Mutations in a minibinder against a Sphingomonas STAS/SEC14 domain-containing protein

The binder covers a largely helical surface of the target, a STAS/SEC14 domain-containing protein from Sphingomonas, where alanine, leucine and methionine side chains lie among several charged ones. The binder has 64 residues and meets this surface with two helices.

Target sequence: MSLSDHYTIAFDAPTRTLHIVTNGFWSLPVTTMFSADLLARGAALRLRHGSFCTLADLRQAAIQPTQVIDALAAMMPKALKLTSAPIAAVVGSSLAKLQTERYLSAPNCRTFLDYDAAVAWMRETFAG

Starting binder sequence: ERERERERERERREILEIMKEAMEMLLFFIKFLSKDGDHDHDDEVEEAIALFRKYWRIERSYAP

Predicted complex (target, then binder):
Amino acid sequence: MSLSDHYTIAFDAPTRTLHIVTNGFWSLPVTTMFSADLLARGAALRLRHGSFCTLADLRQAAIQPTQVIDALAAMMPKALKLTSAPIAAVVGSSLAKLQTERYLSAPNCRTFLDYDAAVAWMRETFAG
Amino acid sequence: ERERERERERERREILEIMKEAMEMLLFFIKFLSKDGDHDHDDEVEEAIALFRKYWRIERSYAP
Repeated sequence: MSLSDHYTIAFDAPTRTLHIVTNGFWSLPVTTMFSADLLARGAALRLRHGSFCTLADLRQAAIQPTQVIDALAAMMPKALKLTSAPIAAVVGSSLAKLQTERYLSAPNCRTFLDYDAAVAWMRETFAG
Repeated sequence: ERERERERERERREILEIMKEAMEMLLFFIKFLSKDGDHDHDDEVEEAIALFRKYWRIERSYAP
């Protein structure tokens, strides 16, 4: 199994944006590695670059099983402590939107069906 | 002014705690997958070790 088949996490320093892309159906092992990678990367970015916004592209992710969603919900409070800047999620369906909103629910989080709308909201909110 | 510096110190400590917790998650995961003596998880263990090594180096750069 390769982690790059399931997710990527990359930081764009000029825009101070953490880019996340997720793919396919996740197992608990993949979810655990993603959670640790995200928390450590976010912590490292806060220490080096300060505040950053996040664009999570979930359009290629499958609808995940309940145990994966529960694991994401358990770690998300820690991830949310790393930033109060905008977190924009983009999903491929209304069902995916409902599932995402189960674990990504905070004042600085918003879930979109439209990629360009997500980017616009994120940039507007981060600027001011 | 001193309150701003104390706030920054508290925040940095909190952030480092989150990084340490993430590294502990990886270490537990590696131990769990390796404990069975089963080689079915060798790829997952190797990837988890690589992540742990990466972030251990970063954490060390902020510690005395």

All structures and outcomes here come from computational prediction and assessment of the interface, not from measurement. Each step makes one mutation in the best binder so far, called the parent sequence, and is compared with it.

Step 1. Y55K replaces a tyrosine in the binder's second helix that hydrogen-bonds to target Asp37 and Arg41 and lies against both, as well as Ala40. The variant scores far below the parent sequence and is dropped. It cannot be placed reliably on the target. Lysine probably fails to replace the ring's broad contact, and it would bring positive charge near Arg41.

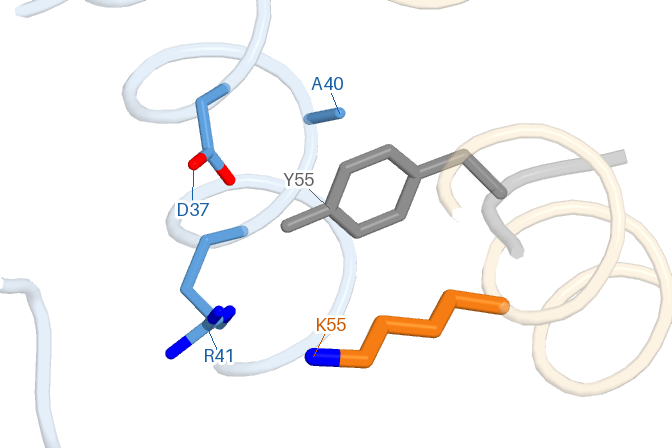
Y55K laid onto the parent's pose near target Asp37, Ala40 and Arg41, with the old side chain gray, the new one orange and target residues blue. Dashes in these pictures mark polar contacts in a single prediction; a bond that most other predictions lack is treated as absent in the text.

Step 2. Y62L changes a tyrosine near the end of the second helix that rests against target Leu47. The modelled interaction gets stronger, and this variant becomes the parent sequence. Leucine keeps that contact and adds target Ala44 and Arg48, suggesting that a branched aliphatic side chain fits here better than the ring. Other contacts shift too: binder Leu51 gains target Met33, while binder Met19 loses Ala44.

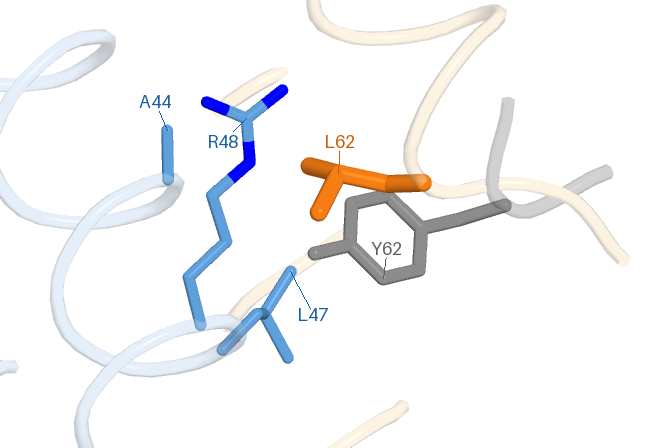
Y62L with target Ala44, Leu47 and Arg48.

Step 3. Y55K is tried again, now alongside Leu62. Here the tyrosine hydrogen-bonds to the side chain and backbone of target Asp37 and still touches Ala40 and Arg41. The mutation underperforms heavily in silico and is discarded. Again no dependable pose emerges, so the apparent need for tyrosine's ring and hydroxyl holds in both backgrounds.

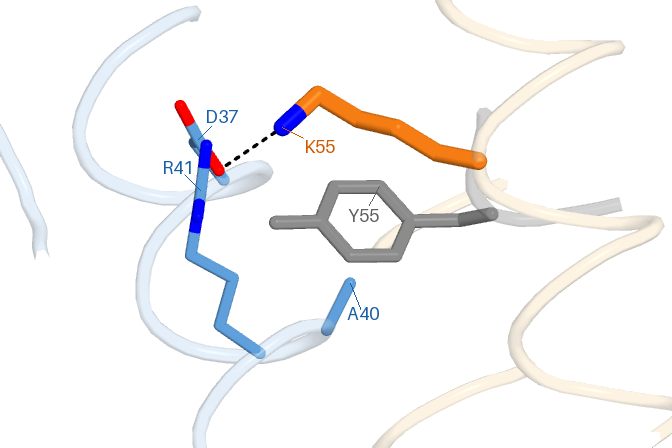
Y55K with target Asp37, Ala40 and Arg41.

Step 4. I18Y puts an aromatic ring in the first helix, where isoleucine contacts target Leu39, Lys81 and Leu82. The modelled interaction gets weaker, so isoleucine stays. Tyrosine reaches both leucines but loses Lys81, perhaps because its long, flat side chain suits the space less well.

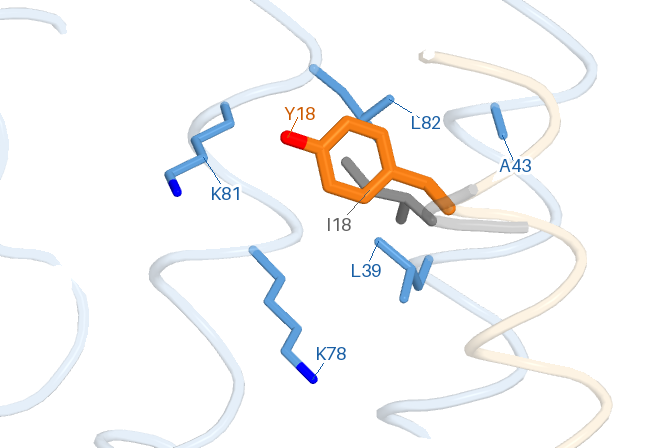
I18Y with target Leu39, Ala43, Lys78, Lys81 and Leu82.

Step 5. E11R reverses the charge of a first-helix glutamate that forms a salt bridge with target Arg46. The variant scores about level with the parent sequence and is not adopted. The new arginine sits near Arg46, replacing attraction with like charges. That this costs so little suggests the pair contributes little, possibly because water screens it.

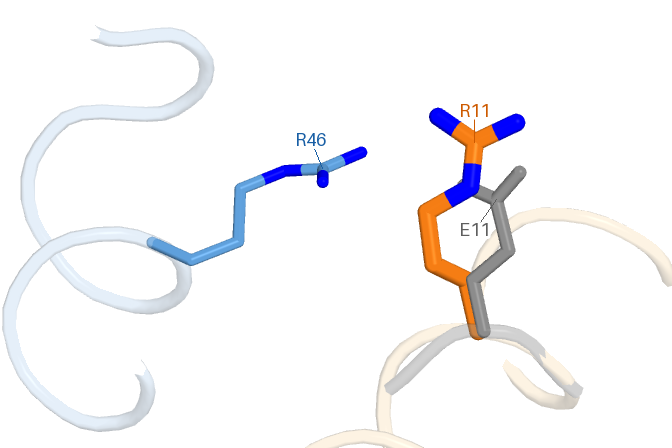
E11R with target Arg46.

Step 6. F29Y adds a hydroxyl to a first-helix phenylalanine lying against target Pro29, Thr32 and Met33. It underperforms in silico and is set aside. Tyrosine keeps Pro29 and Met33 but loses Thr32, and binder Glu44 and Leu51 also give up contacts. The added length or polarity may be awkward on this mostly nonpolar patch.

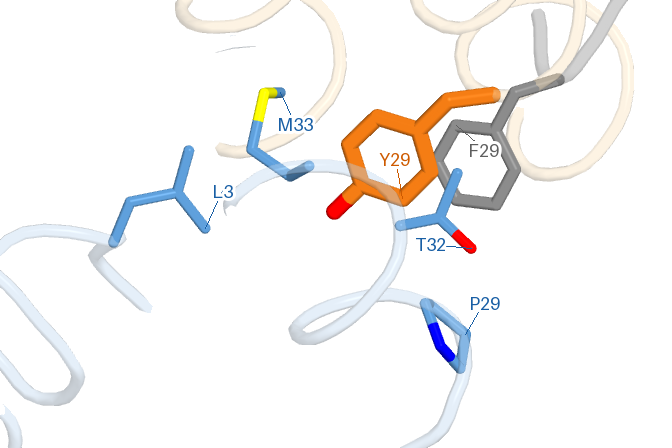
F29Y with target Leu3, Pro29, Thr32 and Met33.

Step 7. A22M enlarges a first-helix alanine that faces target Ala36, Leu39 and Ala40. The result falls far below the parent sequence, and alanine is retained. The prediction finds no convincing arrangement for the complex. The helices probably approach too closely here to leave room for methionine.

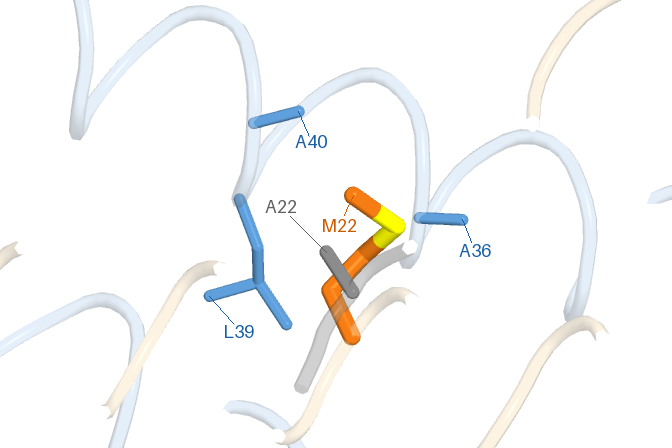
A22M with target Ala36, Leu39 and Ala40.

Step 8. M25L exchanges a first-helix methionine, in contact with target Ser35 and Ala36, for leucine. The modelled interaction is essentially unchanged, and the parent sequence stands. Leucine touches target Thr32 instead, so one modest contact patch seems to substitute for another.

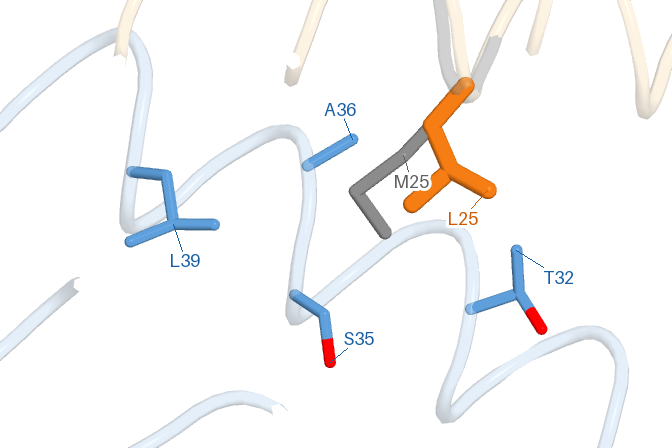
M25L with target Thr32, Ser35, Ala36 and Leu39.

Step 9. L51Y alters a second-helix leucine that meets target Leu3, Met33 and Asp37. In silico it underperforms by a wide margin and goes no further. With no trustworthy pose, its contacts cannot be read, but a larger, rigid ring plausibly crowds the space among these residues.

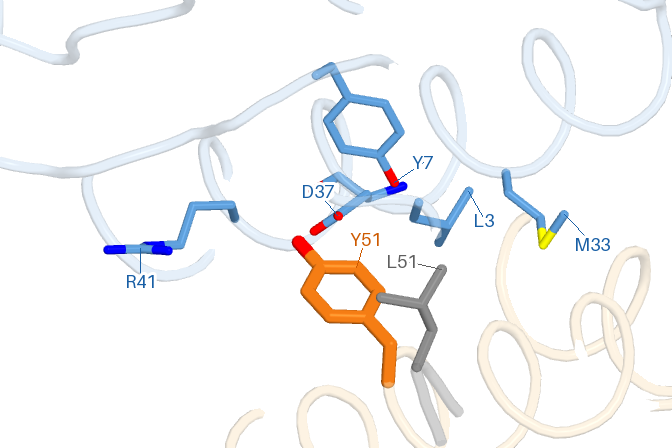
L51Y laid onto the parent's pose near target Leu3, Tyr7, Met33, Asp37 and Arg41.

Step 10. L62A shortens the leucine that contacts target Ala44, Leu47 and Arg48. The modelled interaction gets much weaker, so leucine remains. Alanine only grazes Leu47, and contacts regained by binder Met19 and Glu47 do not compensate. Taken with step 2, this suggests the site needs nonpolar bulk of the right shape.

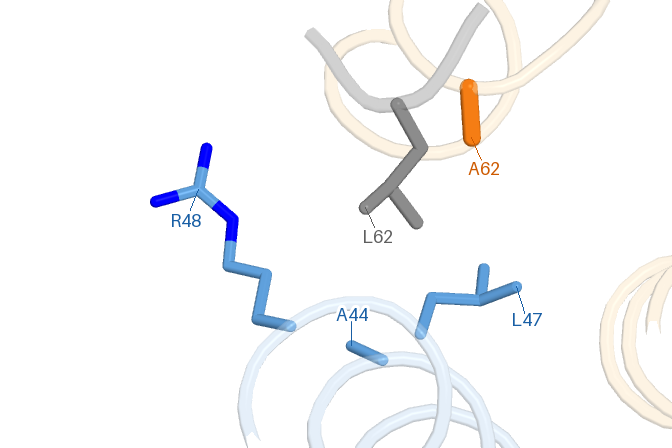
L62A with target Ala44, Leu47 and Arg48.

Step 11. F29L returns to the phenylalanine beside target Pro29, Thr32 and Met33. This mutation outperforms the parent sequence in silico and is carried forward with Leu62. Leucine keeps the same partners, while binder Glu47 gains hydrogen bonds to target Ser2 and the Leu3 backbone, and binder Glu44 moves from Pro29 to Leu3. A smaller nonpolar side chain may let the helices settle better. The Leu3 hydrogen bond also appears with F29Y, so it cannot explain the gain alone.

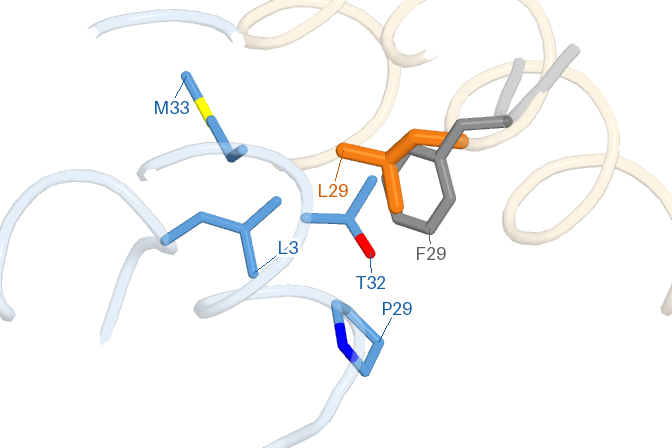
F29L with target Leu3, Pro29, Thr32 and Met33.

Step 12. M19K introduces a charge in the first helix, where methionine touches target Ala40. The variant scores below the parent sequence and is not kept. Lysine still reaches Ala40, but contacts elsewhere rearrange, including loss of the hydrogen bond from binder Glu47 to target Ser2. An alanine-rich surface offers the charge no partner, which may account for the penalty.

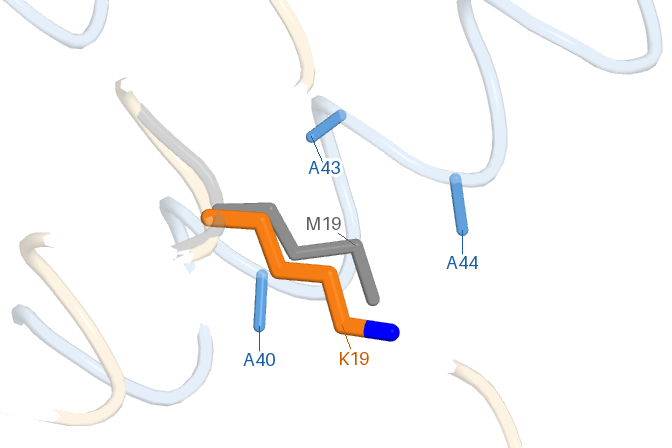
M19K with target Ala40, Ala43 and Ala44.

Step 13. F32L replaces a first-helix phenylalanine that only brushes target Pro29. It performs about as well in silico as the parent sequence, which is retained. Leucine makes no consistent contact with the target, as fits a position on the fringe of the interface.

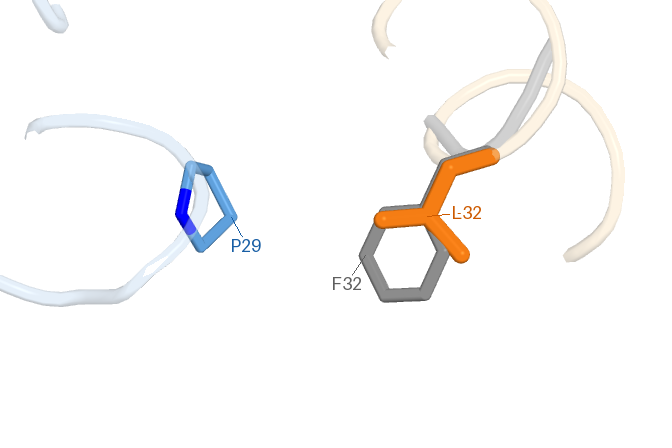
F32L with target Pro29.

Step 14. R12K swaps a first-helix arginine lying against target Leu47 for lysine. No real change in the modelled interaction follows, and arginine stays. Lysine makes the same contact, probably because either side chain can offer its aliphatic stem to the leucine.

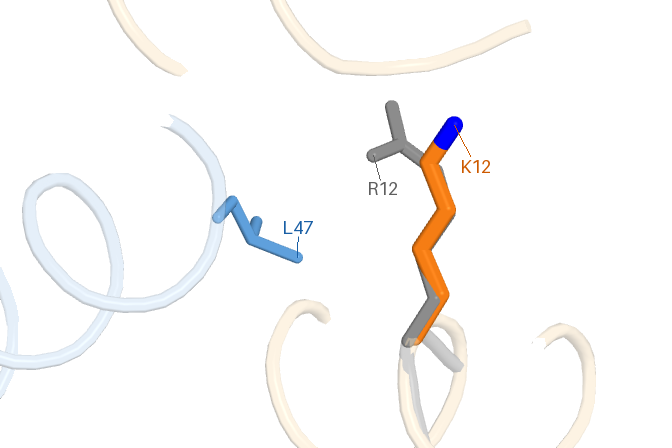
R12K with target Leu47.

Step 15. M19L revisits the methionine next to target Ala40. The variant scores on a par with the parent sequence and is not taken up. Leucine preserves the contact, although binder Ile18 loses target Lys81. Together with step 12, this suggests that nonpolar character matters more here than exact shape.

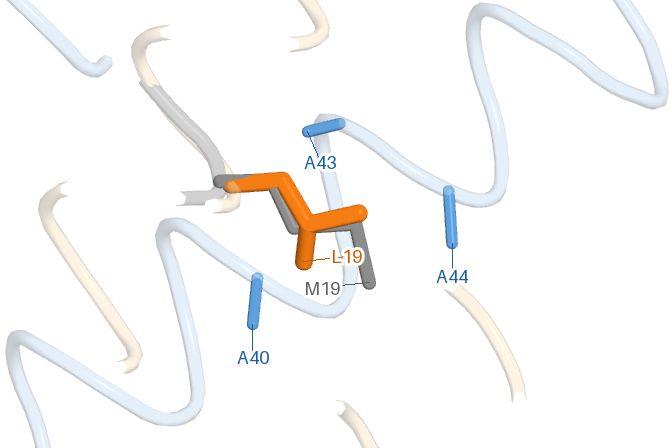
M19L with target Ala40, Ala43 and Ala44.

Step 16. I58E places a negative charge in the second helix, where isoleucine makes only glancing contact with target Ala44 and Arg48. The modelled interaction stays about the same, leaving the parent sequence in place. Glutamate lies against both residues and forms a salt bridge with Arg48. These added contacts do not explain the lack of gain, though the cost of shedding water may offset them.

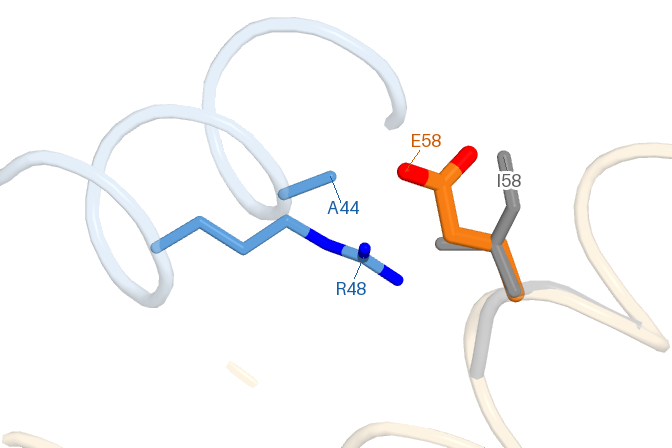
I58E with target Ala44 and Arg48.

The best design is the one from step 11, carrying Y62L and F29L. It scores far above the starting binder, and its interface is predicted with confidence.

Final binder sequence: ERERERERERERREILEIMKEAMEMLLFLIKFLSKDGDHDHDDEVEEAIALFRKYWRIERSLAP

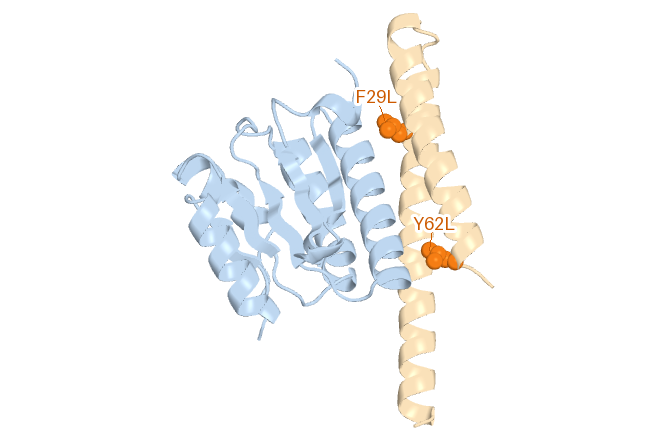
The final complex, with the target pale blue, the binder pale orange and the side chains changed by Y62L and F29L as orange spheres.

For this target, the predictions favor closely fitted, mostly aliphatic side chains along the surface from target Pro29 to Arg48. Leucine is preferred at binder position 29, against Pro29, Thr32 and Met33, and at position 62, against Ala44, Leu47 and Arg48. Between them, the favored binder residues are a small alanine at 22, isoleucine at 18, leucine at 51 and either methionine or leucine at 19. Binder Tyr55 is the aromatic to keep, as it both covers the surface and hydrogen-bonds to target Asp37.

The predictions disfavor tyrosine at binder positions 18, 29 and 51, added bulk at 22, truncation at 62 and lysine at 19 or 55. Positions 11, 12, 25, 32 and 58 tolerate the substitutions tried. Breaking the salt bridge to target Arg46 or making one to Arg48 has little computed effect, so the fit of the central side chains appears to deserve attention before those charge pairs.